# Changing a nanobody against a Cyanovirin-N domain-containing protein

The target was a Cyanovirin-N domain-containing protein from Staphylotrichum: MESFSNFHTSAKDIRVEEGHILAARLYDPLDKRSHYTSIDLNHCIGNVDGHFQWGAENFTESAENIRLSLEGPDSVPMLHAELKNSRGQFVDAEVNLSEHIGNRDASFLLDPECRPRSSM

The starting nanobody, numbered sequentially along its chain, was: DVQLQASGGGSVQAGGSLRLSCVASQNISDFADMGWYRQVPGSQRERVALIQGGRIESAGSVEGRFTISRDNAKNSIYLQMNNLKPEDSAVYYCRAISEGFYWGQGTQVTVSS

A model of the two together, with the target as the first chain:
């Protein structure tokens, strides 16, 4: 059964490159190895009024100080940034990247509900 | 583990000044990014001032009234707040970034009209 969440539980070396490329070594149960792969978060996350928004896009256009933090005892991959809100202020925002991203055979599996309509 | 202790908050009348201090538990020369943020209940933390890679920036919302500075010898950063307005009332936090992400405990600033 496919899971669209919790990629981090079968991942190593989780990082965000260039502010928007989520990269990791994901475990593939078919060959029992971990493989490098990546997904561009700008294709699935945007900024709506200073909040990360799944299903939107290009959050980096209005973000500063983007960073990843592995938080808590489960090393949950939290993306932090300062996002520009509708009043022009930069506000501190965060999102759990494992909310809508899973691992399918060493590939990032994005929740289909989070594909931005504007990119269709 | 890095600890940050912010102090210097208090009550002041509009037009007054306050200076906030934030003392780090380790050498602040190791931090690439340090800043001051403020928060009113129910809102996100707003960045008001930043030192990043030797650059100093302040938010447009404070209109040049706030100045951030650092003193590496005292492991401290400061926020000088002049010509305070009631809308500046908030809890103020300092933040440092290195390999980890560190927030200080907040200090309350209350500006009365």
């Amino acid at each position: 059964m496919e899971s669209f969440s919790n990629f981090h539980t079968s991942a190593k070396d989780i990082r965000v490159e260039e502010g928007h490329i989520l990269a990791a070594r994901l475990y593939d149960p078919l060959d029992k190895r971990s493989h490098y792969t990546s997904i561009d978060l700008n294709h699935c996350i945007g900024n709506v009024d200073g909040h990360f928004q799944w299903g939107a896009e290009n959050f980096t256009e209005s973000a500063e100080n983007i960073r990843l933090s592995l938080e808590g005892p489960d090393s949950v991959p939290m993306l932090h940034a300062e996002l520009k809100n509708s009043r022009g202020q930069f506000v501190d925002a965060e999102v759990n990247l494992s909310e809508h991203i899973g691992n399918r055979d060493a590939s990032f599996l994005l929740d289909p509900e989070c594909r931005p309509r504007s990119s269709m | 583990d890095v600890q940050l202790q912010a102090s210097g908050g208090g009550s002041v009348q509009a037009g007054g000044s306050l200076r906030l201090s934030c003392v780090a538990s380790q050498n602040i020369s190791d931090f690439a990014d340090m800043g001051w943020y403020r928060q009113v209940p129910g809102s996100q933390r707003e960045r008001v001032a930043l030192i990043q890679g030797g650059r100093i920036e302040s938010a447009g919302s404070v209109e040049g009234r706030f100045t951030i500075s650092r003193d590496n010898a005292k492991n401290s950063i400061y926020l000088q707040m002049n010509n305070l307005k009631p809308e500046d009332s908030a809890v103020y936090y300092c933040r440092a970034i290195s390999e980890g992400f560190y927030w200080g405990q907040g200090t309350q600033v209350t500006v009365s009209s």

Every structure and binding outcome here was computed, with nothing measured in a lab.

## 1. Q52L and F101W

The binder's Q52, in CDR2, hydrogen-bonded to target N65, and its F101, in CDR3, rested against target R67. Changing both reduced predicted binding, so the starting design remained the incumbent. The variant could not be placed reliably on the target. Losing a polar group or enlarging the ring could have been responsible.

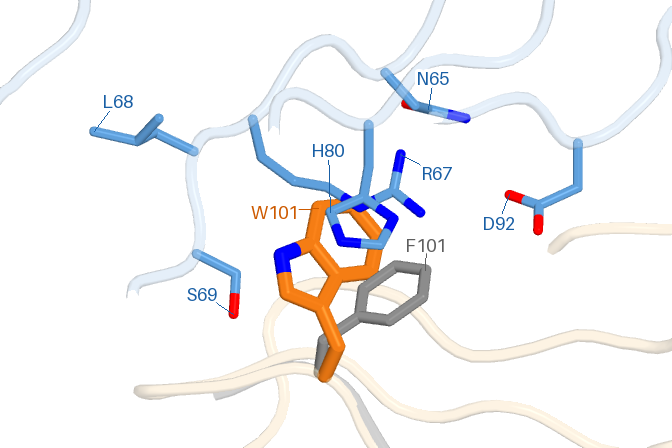
F101W is overlaid on the earlier pose near target N65, R67 and H80, with the old side chain gray, the new one orange and target residues blue. Throughout, dashed lines are the polar contacts of just the one model drawn; the text follows the consensus of the predictions, so the two can differ.

## 2. G100R

The binder's G100, in CDR3, had no consistent contact with the target. With arginine there, predicted binding was reduced, and the change was dropped. No dependable pose emerged, though a bulky residue may have disturbed a loop shape that glycine allowed.

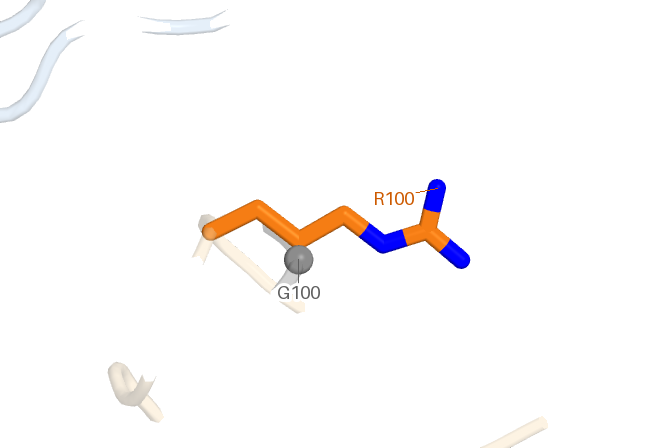
G100R is shown with no target residue close enough to draw.

## 3. E99G

The neighbouring CDR3 residue, E99, also lacked a regular partner on the target. Glycine improved predicted binding, and this variant became the incumbent. G99 made no lasting contact either, so contacts did not explain the gain. Extra loop freedom or removal of the charge may have helped.

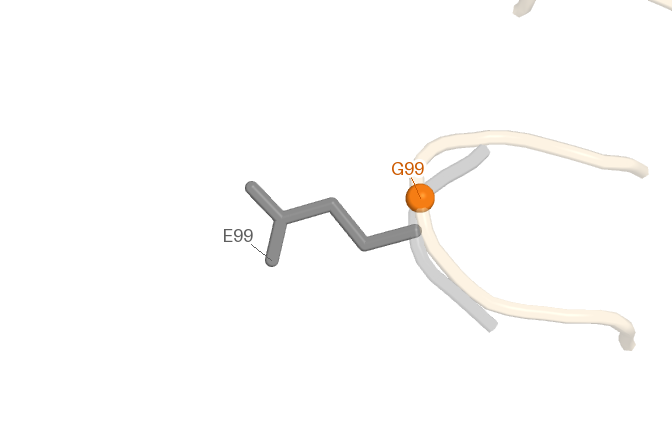
E99G is shown with the old binder laid onto the new pose and no target residue within drawing range.

## 4. R95K

At the base of CDR3, the binder's R95 formed a salt bridge with target E82. Lysine improved predicted binding greatly and was carried forward. K95 bridged to both E82 and D92 on the target's strands, suggesting that its compact amine fitted between the two acids better than arginine's broad guanidinium group.

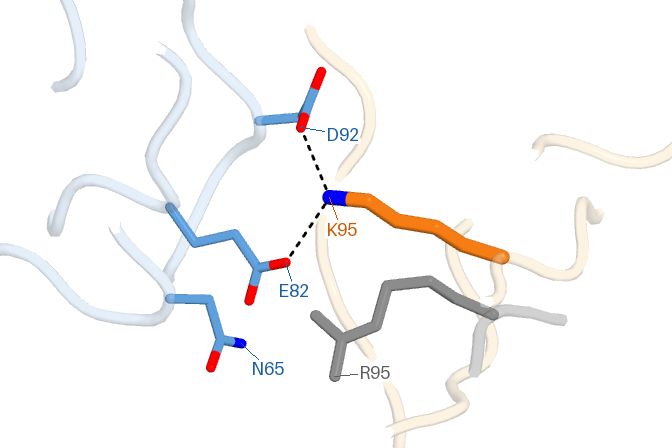
R95K is shown with target N65, E82 and D92.

## 5. K95T and F101E

In the incumbent, K95 paired with target E82 and D92, while F101 lay against target R67 and H80. Predicted binding was sharply reduced, and neither change was kept. The variant had no trustworthy pose. Threonine could not supply lysine's charge, nor glutamate an aromatic face, and either loss may have contributed.

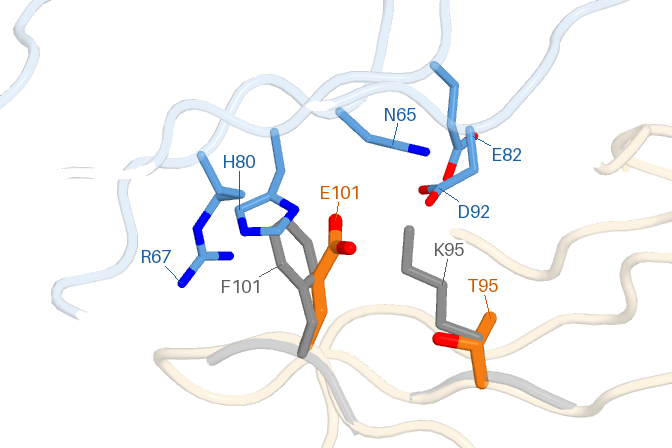
K95T and F101E are overlaid on the earlier pose beside target R67, H80, E82 and D92.

## 6. A32E

The binder's A32, in CDR1, made no persistent target contact. Glutamate left predicted binding essentially unchanged, so the incumbent stood. E32 did form a salt bridge with target R67, but the cost of stripping water from the charges may have offset their attraction.

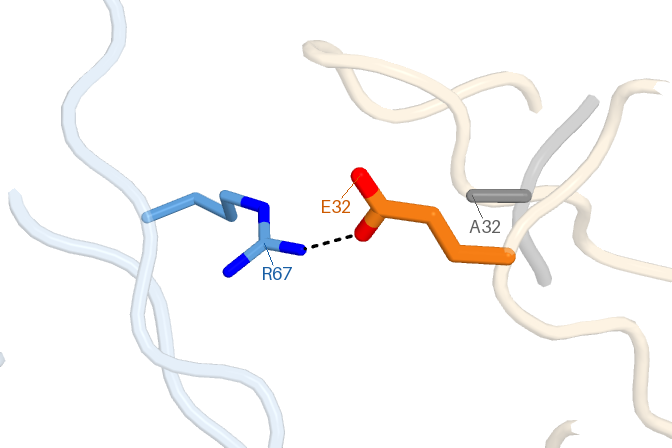
A32E is shown with target R67.

## 7. A32E and D33Q

This variant paired A32E with a change at the next CDR1 position. A32 had no stable partner, and D33 only grazed target N65. Together the changes improved predicted binding, and both entered the incumbent.

E32 again paired with target R67, Q33 hydrogen-bonded to target N65, and the binder's F101 gained contact with N65 too. Since A32E alone was neutral, D33Q apparently made the difference, perhaps through glutamine's longer reach. Whether it needed E32 was not tested.

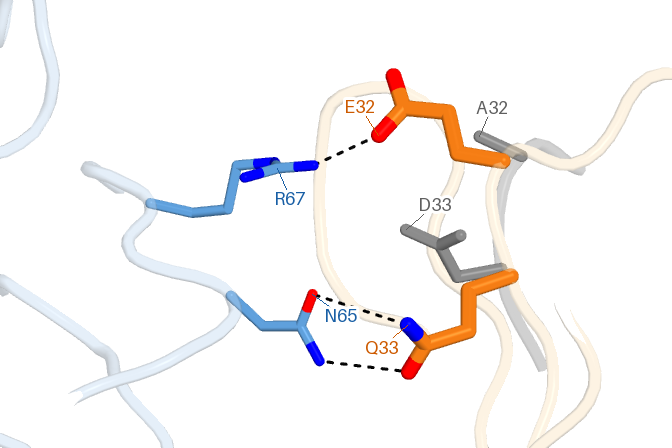
A32E and D33Q are shown with target N65 and R67.

## 8. K95G and F101I

The binder's K95 bridged target E82 and D92, and F101 now touched target N65, R67 and H80. Replacing both caused a large reduction in predicted binding, and the incumbent stayed. No reliable pose was found. As in variant 5, the charge and the ring disappeared together, so their effects could not be separated.

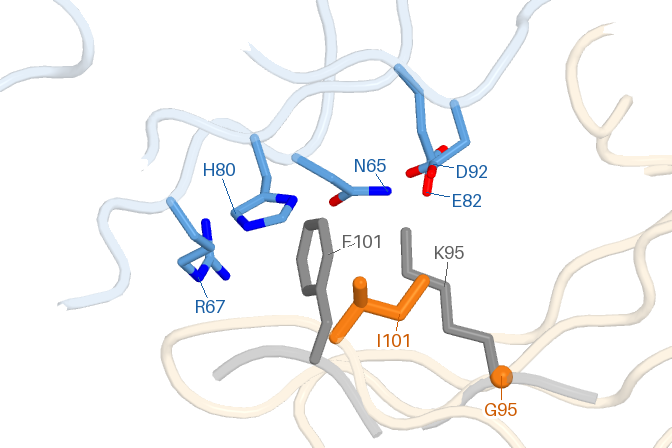
K95G and F101I are overlaid on the earlier pose near target N65, R67, H80, E82 and D92.

## 9. S58Y

In CDR2, the binder's S58 had no sustained contact with the target. Predicted binding was about the same with tyrosine, which was not adopted. Y58 found no partner either, which probably explained the indifference. A backbone hydrogen bond appeared between binder G99 and target R67, without evident benefit.

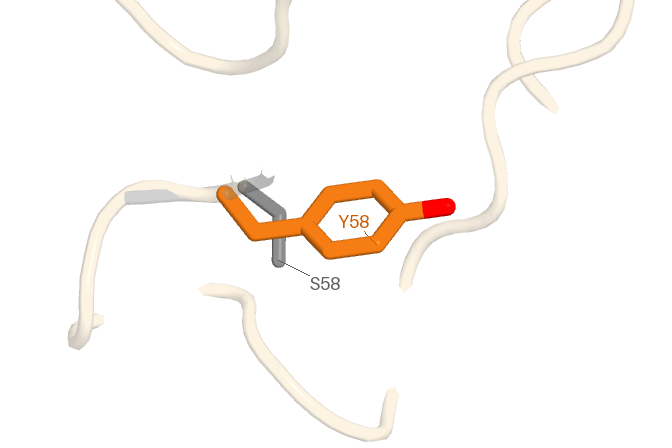
S58Y is shown with no target residue near enough to include.

## 10. F101Y

This change added a hydroxyl to the binder ring lying against target N65, R67 and H80. It reduced predicted binding and was discarded. Y101 kept all those contacts and added a hydrogen bond to the N65 backbone, so the contacts did not account for the loss. Possibly, partly burying the hydroxyl cost more than the bond returned.

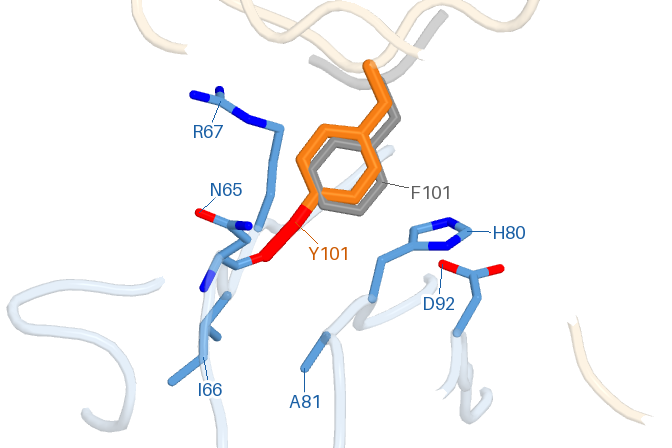
F101Y is shown with target residues including N65, R67 and H80.

## 11. S98K

The binder's S98, in CDR3, did not engage the target consistently. Lysine left predicted binding effectively unchanged, and serine stayed. K98 had no regular partner, so its charge probably had little to act on. The backbone bond from binder G99 to target R67 reappeared, again with no clear gain.

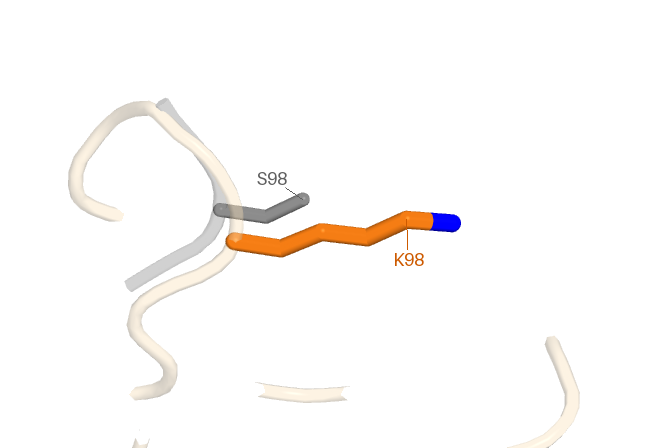
S98K is shown with no target residue in drawing range.

## 12. F101R

Arginine replaced the binder's ring against target N65, R67 and H80. Predicted binding was reduced, leaving the incumbent in place. R101 lost N65 but still touched R67 and H80, adding a hydrogen bond to H80 and a salt bridge to target E71. The binder's I97 also gained contact with R67. These additions may not have compensated for putting a flexible, positive side chain beside another arginine.

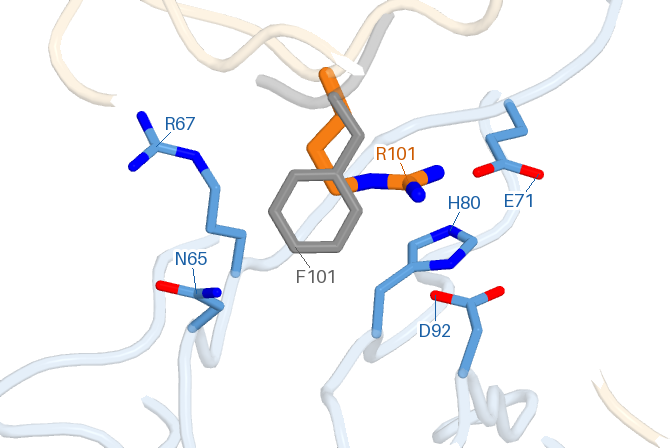
F101R is shown with target N65, R67, E71 and H80.

## 13. E32Y

The incumbent's E32 held a salt bridge with target R67. Tyrosine reduced predicted binding, so glutamate was kept. Y32 only brushed target N65, and the binder's F101 lost contact with target H80. Because the bridge alone had brought no gain in variant 6, the bulky ring may have disturbed nearby packing, or the bridge may have mattered more alongside Q33.

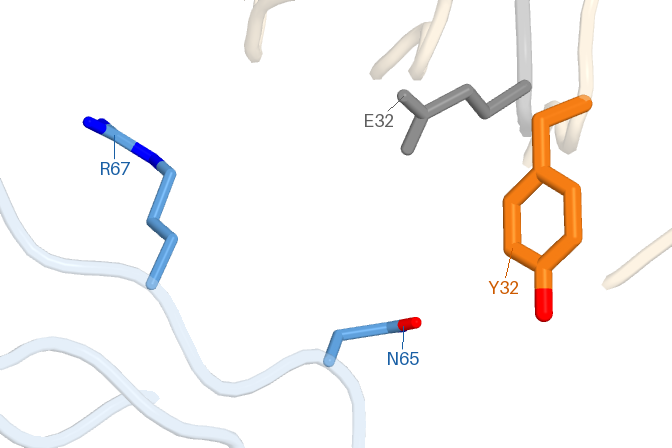
E32Y is shown with target N65 and R67.

## 14. I97V

The binder's I97, in CDR3, sat against target N65. Shortening it to valine reduced predicted binding, and the change was rejected. V97 lost that contact and only skimmed target R67, suggesting that isoleucine's extra carbon helped it reach the surface.

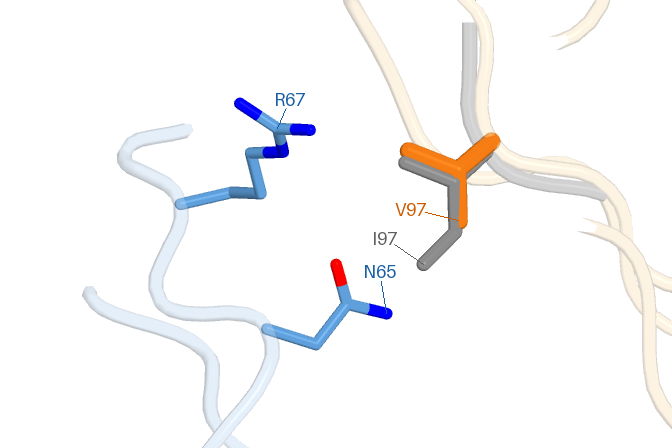
I97V is shown with target N65 and R67.

## 15. F101V

Valine took the place of the binder ring that spanned target N65, R67 and H80. The result was reduced predicted binding, and F101 remained. V101 touched only R67, probably because it was too small to cover the patch despite being nonpolar.

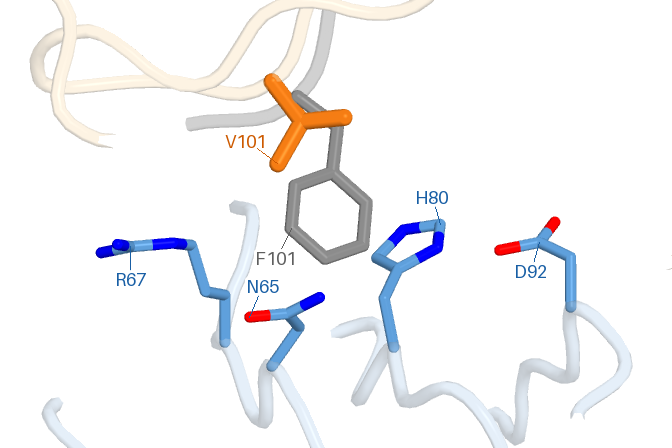
F101V is shown with target N65, R67, H80 and D92.

## 16. I97V and F101Y

Both original binder residues touched target N65, with F101 also meeting R67 and H80. Predicted binding was greatly reduced, and the incumbent held. V97 barely reached R67, while Y101 lay against R67 and H80 and hydrogen-bonded to the N65 backbone. Each change had been unfavorable alone. Together they left neither side chain packed against N65, which may explain the larger loss.

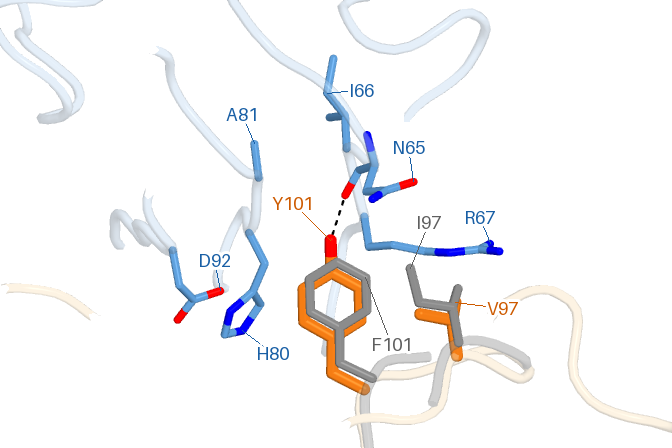
I97V and F101Y are shown with target residues including N65, R67 and H80.

## The final design and what the predictions favor

The best design carried A32E, D33Q, R95K and E99G. Its predicted binding was greatly improved over the start, and its interface was modelled with confidence.

Its sequence was: DVQLQASGGGSVQAGGSLRLSCVASQNISDFEQMGWYRQVPGSQRERVALIQGGRIESAGSVEGRFTISRDNAKNSIYLQMNNLKPEDSAVYYCKAISGGFYWGQGTQVTVSS

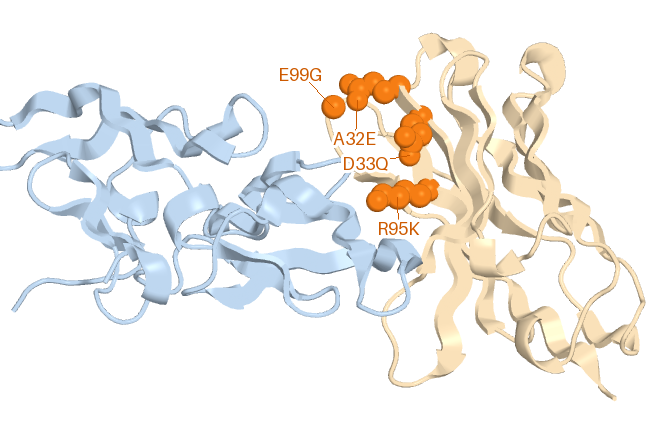
The final complex is shown with the target pale blue, the binder pale orange and the side chains that differ from the start as orange spheres.

Much of the modelled interface came from the binder's framework. R45 and R47 made backbone-to-backbone hydrogen bonds with target D92 and F90, respectively, and R47 formed salt bridges with target E64 and E82. Binder Y37 hydrogen-bonded to E82, and Q44 to the backbone of target G50 and D92, while binder E46 and W103 rested on target Q89 and D92. None of these positions was varied, so their preferences remain unknown.

In the binder's loops, the predictions favor lysine at 95 to meet target E82 and D92. They favor isoleucine at 97 against target N65, and phenylalanine at 101 across N65, R67 and H80. Glutamate at 32 together with glutamine at 33 supplies polar partners for R67 and N65, and glycine is preferred over glutamate at 99.

The predictions argue against shrinking 97 or 101, adding a hydroxyl or positive charge at 101, removing the lysine and the ring together, or placing tyrosine at 32 or arginine at 100. On this target, they favor preserving close packing around N65, R67 and H80 over trading it for extra polar contacts.